Biochemist: What sequences are we starting from?

Structural biologist: The target is a bacterial lyase, possibly just one domain of it: MATSPDGSLWVTLYGKGALLRVDPAAMKVVKEYALPAGRGGGPYAVTVDAAGIVWANEIATDTVVRLDPQTEQIRVFPLPSTGVGIRKLIVDAEGRLWYMGSHNGRLGVIE

The starting design is a 63-residue minibinder: GIREVRESDIKDIKLLSKTPDMITIRITTADGRIYIPRLANDASLRSADNPFYYALKKFGVLD

A model of the two together, with the target as the first chain:
Amino acid sequence: MATSPDGSLWVTLYGKGALLRVDPAAMKVVKEYALPAGRGGGPYAVTVDAAGIVWANEIATDTVVRLDPQTEQIRVFPLPSTGVGIRKLIVDAEGRLWYMGSHNGRLGVIE
Amino acid sequence: GIREVRESDIKDIKLLSKTPDMITIRITTADGRIYIPRLANDASLRSADNPFYYALKKFGVLD
């Protein structure tokens, strides 16, 4: 799970294929976002960049999902390789996203 | 844009600076690209799930 600058908590639902937005102060699910790969898509890693954009992967389709919480727009980006197996996404101070393909040994960068 | 390199195609990683809060590393890839990310210096750098964990160990950047 990951925390955005406004304090929202973001949780991946692996089996359901969704992202949850949670208000931890209210202990309330604010919204559930169905991700494009659908049920069984396997969203696993989630992180939030400095602009508040939420990033998650979908294991089943070798994709990364970009969700803008302000517009609620969801975009999907195919990874350059298959069988990747991302377990963690991290953001550097320059705003790049980094991942490791746990199944294929690829270091990835998203700019 | 999304770019991937095989771990074997990372030519070099050097530690440029380290504070309690941040590390700065220089990554040189076989195709000549250079990245200088600034990363949080926290426990996540020592997790095998962290994208940089194995590369940082391979190049002797983490103790």

Biochemist: Where do the two meet?

Structural biologist: The binder's first strand pairs with the target's last, making backbone hydrogen bonds along the stretch from G105 to E111. Nearby, binder loops and a helix cover a largely hydrophobic patch around the target's I90, W98, Y99 and L107, bordered by charged residues such as K88 and E94. All the structures and binding outcomes here are predictions from modeled interfaces, and none is measured.

Biochemist: How does the binder mutant E4D/D49Y/P51Y fare?

Structural biologist: It scores far below the starting design, which remains our working design. The shorter D4 forms a salt bridge with the target's R106 and still hydrogen-bonds to S81, but no longer reaches Y99. Y49 gives up the contact with K88. Y51 engages M100, leaving the patch of I90, W98 and Y99 where the compact proline sat. Any of these losses could be responsible.

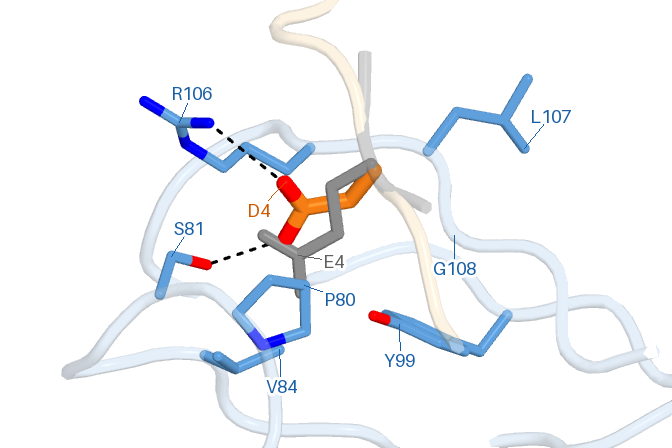
E4D is shown near target residues S81, Y99 and R106, with the old side chain gray, the new one orange and the target's residues blue. Dashes in these pictures mark polar contacts in a single prediction; the description keeps to bonds found in a majority of the models.

Biochemist: What about F52G, in the binder's helix?

Structural biologist: Predicted affinity is much lower. The phenylalanine ring rests against the target's I90 and W98, whereas glycine only grazes M100. Some new contacts appear elsewhere, but the binder's P51 also loses I90. I infer that the patch needs hydrophobic bulk here, and glycine may loosen the helix too.

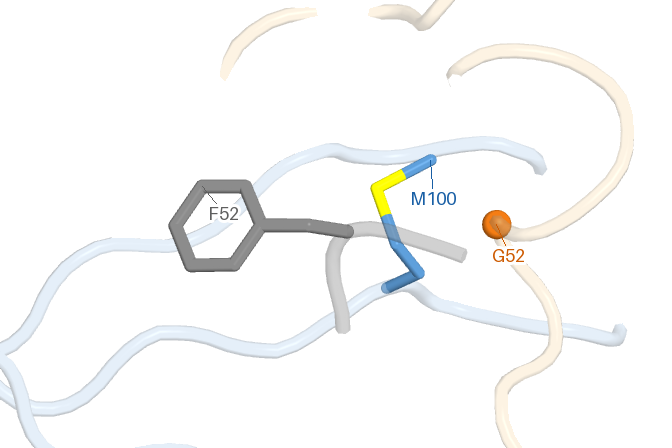
F52G is shown with target M100, the old binder overlaid on the new pose.

Biochemist: And N50H, in the loop just before that helix?

Structural biologist: That mutant scores above the working design and takes its place. Asparagine only brushes the target's K88 and I90, while histidine settles against I90, and the binder's F52 now reaches L107 as well. The flat ring probably covers this hydrophobic surface better than a small amide does.

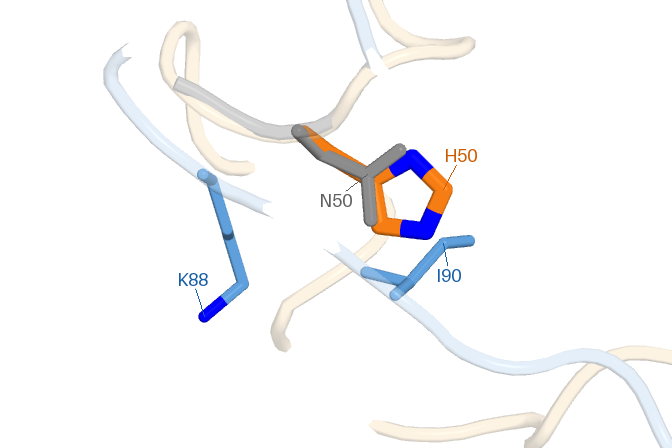
N50H is shown beside target residues K88 and I90.

Biochemist: With H50 in place, what does I36A do?

Structural biologist: The score is essentially unchanged, so I36 stays. This loop residue has only glancing contact with the target's E94 and R96, and alanine still skims E94. There seems to be little interface to lose by trimming it.

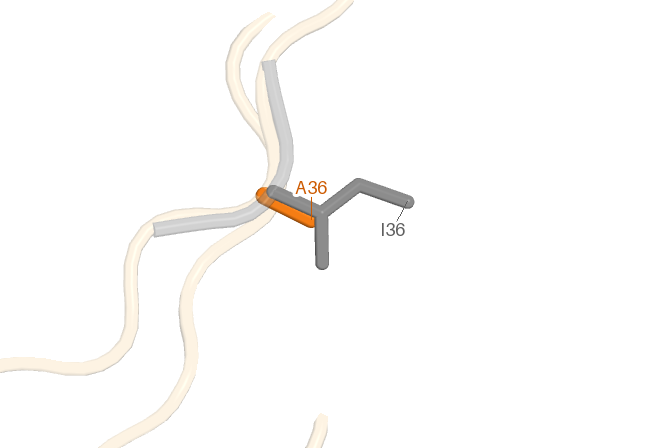
I36A is shown with no target residue near enough to be drawn.

Biochemist: How about R3L, in the binder's first strand?

Structural biologist: Predicted affinity is about the same, and the mutation isn't kept. Either residue hydrogen-bonds to the target's V109 through the backbone, which plausibly explains why a charged side chain and a greasy one serve equally well.

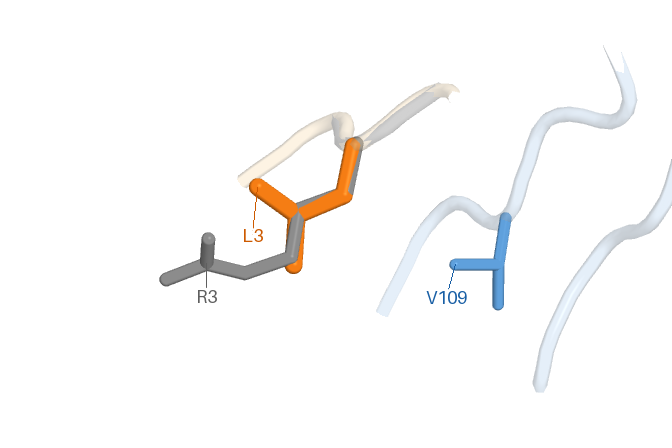
R3L is shown next to target V109.

Biochemist: What happens with R38I?

Structural biologist: It is expected to be a much weaker binder. Sitting in a binder strand, isoleucine preserves the backbone pairing with the target's A93 and still touches E94. But the salt bridge to E94 disappears, along with a hydrogen bond from the binder's backbone to that residue, and the binder's Y35 loses R96. A hydrocarbon side chain offers a carboxylate no partner, which is the likely problem.

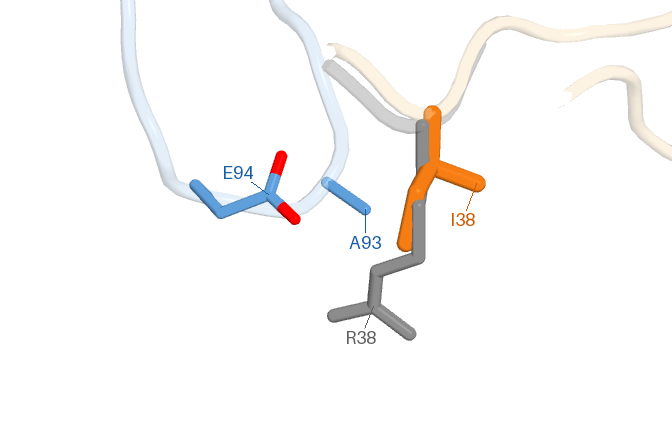
R38I is shown with target residues A93 and E94.

Biochemist: Where does R3T/R6P/K14R land?

Structural biologist: It is superior by the score and becomes the working design. T3 maintains the backbone bond to the target's V109, and threonine generally suits strands. P6 lies against the target's R106, as the arginine did, but without putting two positive charges together. Position 14, on the second strand, stays clear of the target with either residue. Relief of repulsion is conceivable, but this mutant can't tell us which mutation matters.

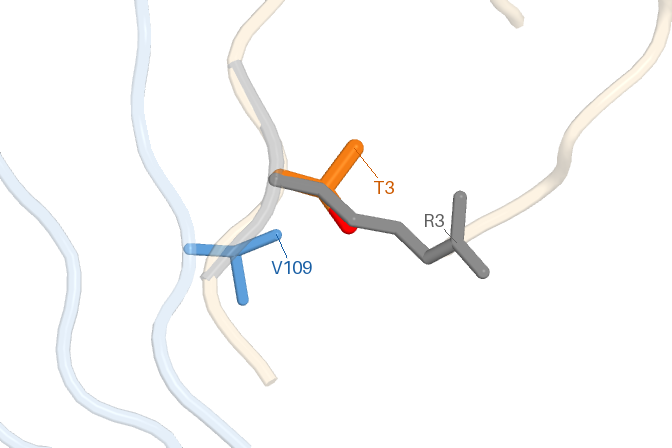
R3T is shown alongside target V109.

Biochemist: What do you get from E7Q/R38V?

Structural biologist: The pair is predicted to diminish binding, so neither is carried forward. Q7 behaves like the glutamate, touching the target's M100 and pairing with the backbone of G105. V38 holds on to A93 but loses E94 altogether. Given R38I, I suspect the missing arginine, although the contacts don't explain why this drop is smaller.

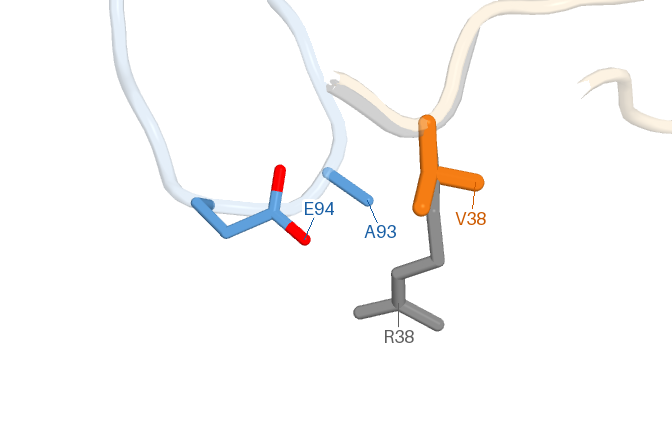
R38V is shown near target residues A93 and E94.

Biochemist: And I2V/V5S, both in the first strand?

Structural biologist: That mutant scores well below the working design. I2 nestles among the target's L79, P80, Y99 and I110; the smaller valine loses L79 and touches F77 instead. S5 retains the backbone bond to L107, but serine is more polar than valine and less inclined to form strands. Poorer filling of the pocket, a less stable strand, or both could account for it.

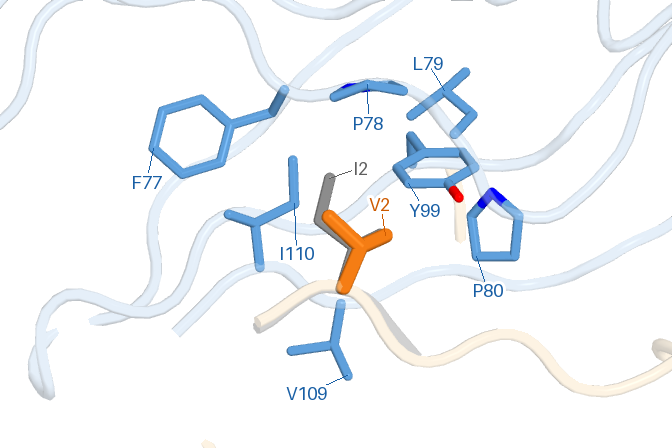
I2V is shown among target residues F77, L79, P80, Y99 and I110.

Biochemist: What is the result for S47D/A55P?

Structural biologist: Predicted affinity is higher, and both mutations join the working design. Neither original residue has a lasting contact with the target. Now D47, in a loop, forms a salt bridge with the target's K88, while P55, in the helix, leans on M100. An acid suits the lysine and a nonpolar ring suits the methionine, so either or both may contribute.

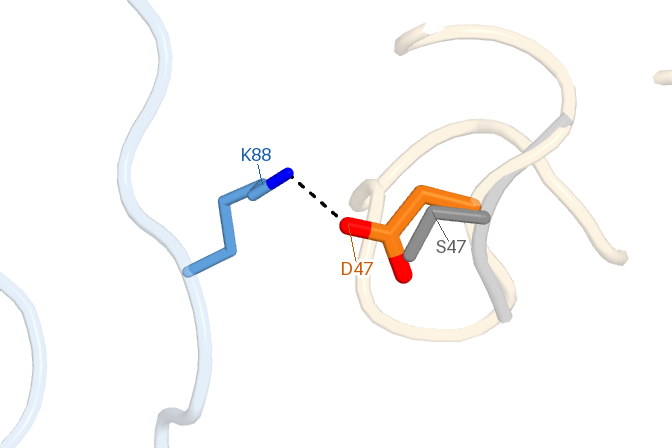
S47D is shown with target K88.

Biochemist: How does I2M/E7K compare with that?

Structural biologist: It scores about level, and the working design stands. M2 trades the target's Y99 for F77 while retaining L79, P80 and I110, so the pocket appears to accept another sizable hydrophobic residue. K7 reverses a charge yet preserves the M100 contact and the backbone bond to G105, also resting against that glycine. Both look tolerated, though opposing effects could cancel.

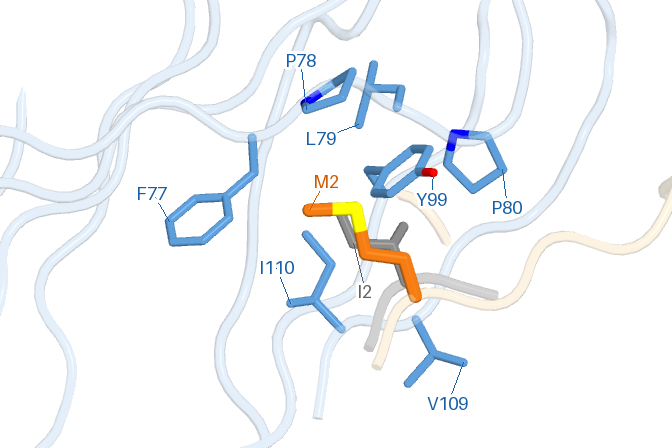
I2M is shown amid target residues F77, L79, P80, Y99 and I110.

Biochemist: What about E4F by itself?

Structural biologist: It is far inferior by the score. The glutamate hydrogen-bonds to the target's S81 and Y99 and forms a salt bridge with R106. Phenylalanine can do none of that, and ends up against V64, F77, L79, P80 and I110 as the binder repositions. The strand pairing slips, with the binder's T3 replacing G1 opposite E111, and I2 leaves L79 and P80. The glutamate's polar contacts seem to hold the strand in register.

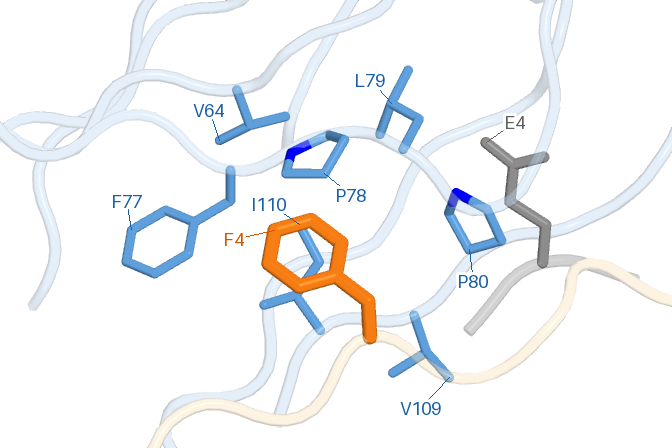
E4F is shown near target residues V64, F77, L79, P80 and I110, with the old binder superimposed on the new pose.

Biochemist: And histidine there, E4H?

Structural biologist: This too is predicted to diminish binding sharply. H4 hydrogen-bonds to the backbone of the target's P78 and touches L79 and I110, abandoning S81, Y99 and R106. The strand slips in the same way. Polarity alone apparently isn't enough, and glutamate's charge and reach may both count, since aspartate lost Y99 in the earlier triple mutant.

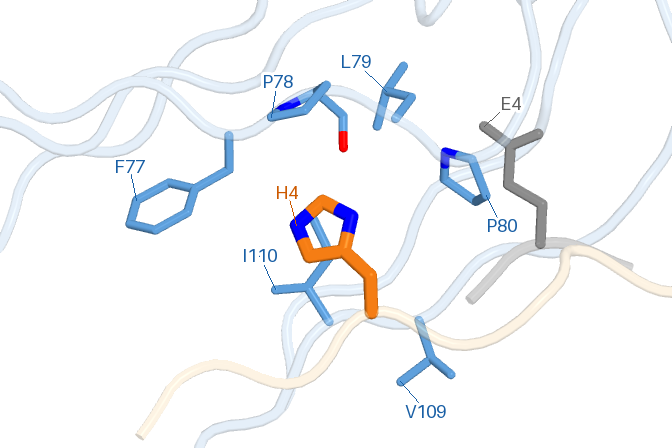
E4H is shown near target residues P78, L79 and I110, with the old binder overlaid on the new pose.

Biochemist: What does E7I do?

Structural biologist: It makes no real difference to the score and isn't adopted. Isoleucine keeps the contact with the target's M100 and the backbone bond to G105, fitting against that glycine too, while the binder's I10 loses L107. Every residue tried at this loop position preserves that backbone bond, which suggests the side chain is secondary.

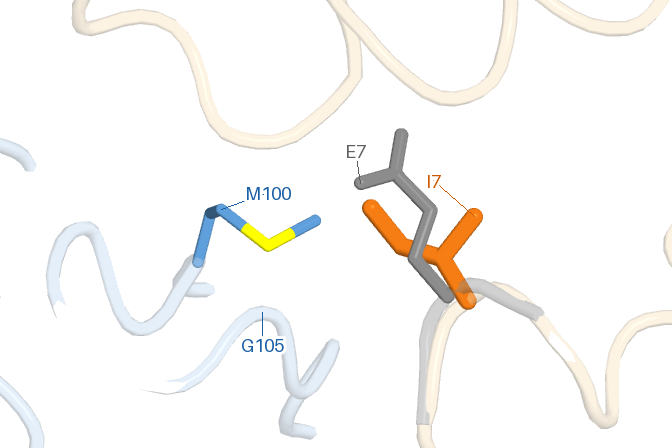
E7I is shown beside target residues M100 and G105.

Biochemist: How does Y35D, in the binder's fourth strand, come out?

Structural biologist: Predicted affinity holds roughly steady, so Y35 remains. Tyrosine lies against the target's W98 and V109; aspartate keeps W98, loses V109 and gains a salt bridge with R96. Elsewhere, the binder's I10 loses L107, P37 loses D92, and R38 loses its backbone hydrogen bond to E94. The new charge pair may offset those losses.

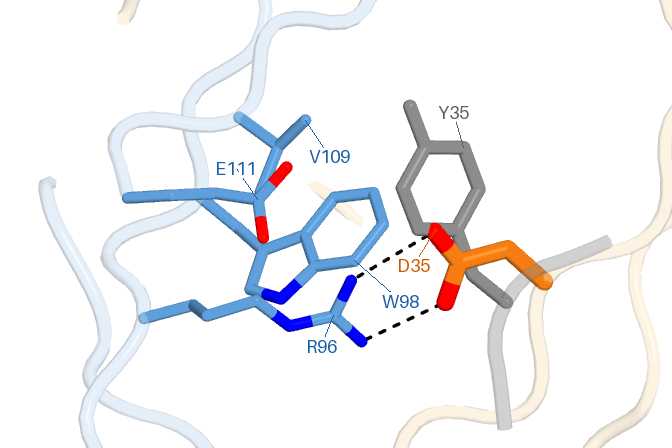
Y35D is shown with target residues R96, W98 and V109.

Biochemist: And P6R, which restores the original arginine?

Structural biologist: It scores on a par with the working design, so P6 stays. Arginine again lies against the target's R106, like charges close together, and the binder's E4 gains a hydrogen bond to the backbone of S81. Any repulsion seems small or compensated here, so we can't credit proline alone for the earlier gain from R3T/R6P/K14R.

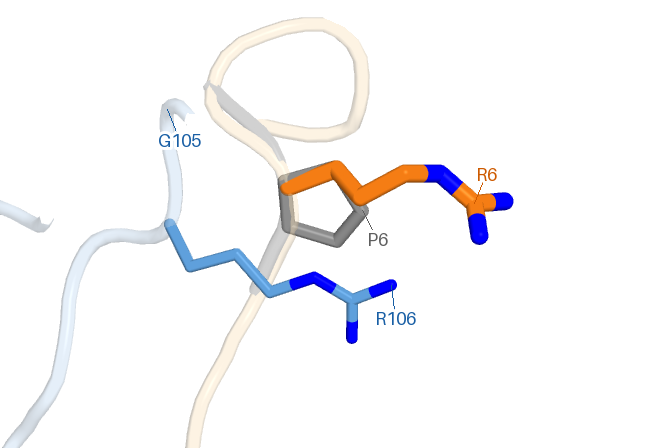
P6R is shown next to target residues G105 and R106.

Biochemist: Which design is best overall?

Structural biologist: The one carrying R3T/R6P/K14R/S47D/N50H/A55P. It is expected to be a much stronger binder than the starting design, and its interface is modeled with confidence. Its sequence is: GITEVPESDIKDIRLLSKTPDMITIRITTADGRIYIPRLANDASLRDADHPFYYPLKKFGVLD

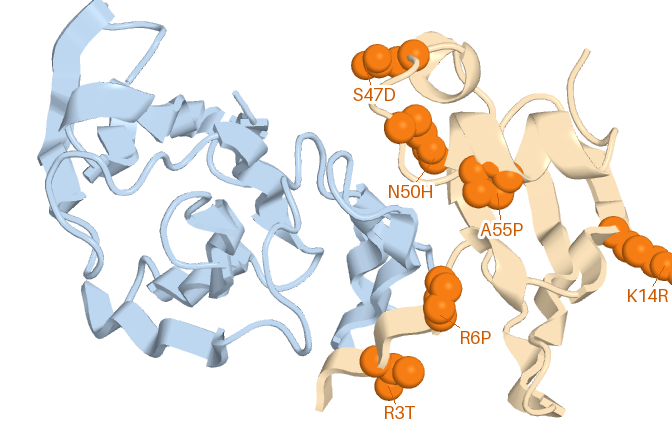
The whole final complex is shown with the target pale blue, the binder pale orange and the side chains that differ from the start as orange spheres.

Biochemist: So what does this target want from a binder?

Structural biologist: The predictions favor a strand paired along the target's G105 to E111, with glutamate at binder position 4 meeting S81, Y99 and R106, and probably a sizable hydrophobic residue at position 2. They favor phenylalanine at 52 against I90 and W98, histidine at 50 against I90, and arginine at 38 opposite E94. Aspartate at 47 by K88 and proline at 55 by M100 are supported only as a pair. Binder positions 3, 6, 7, 35 and 36 look more forgiving.

The predictions argue against putting a ring at position 4, stripping the side chain from 52, or replacing the arginine at 38 with a branched hydrophobic residue. They also discourage the combinations I2V/V5S and E4D/D49Y/P51Y, although the share of each mutation is unresolved.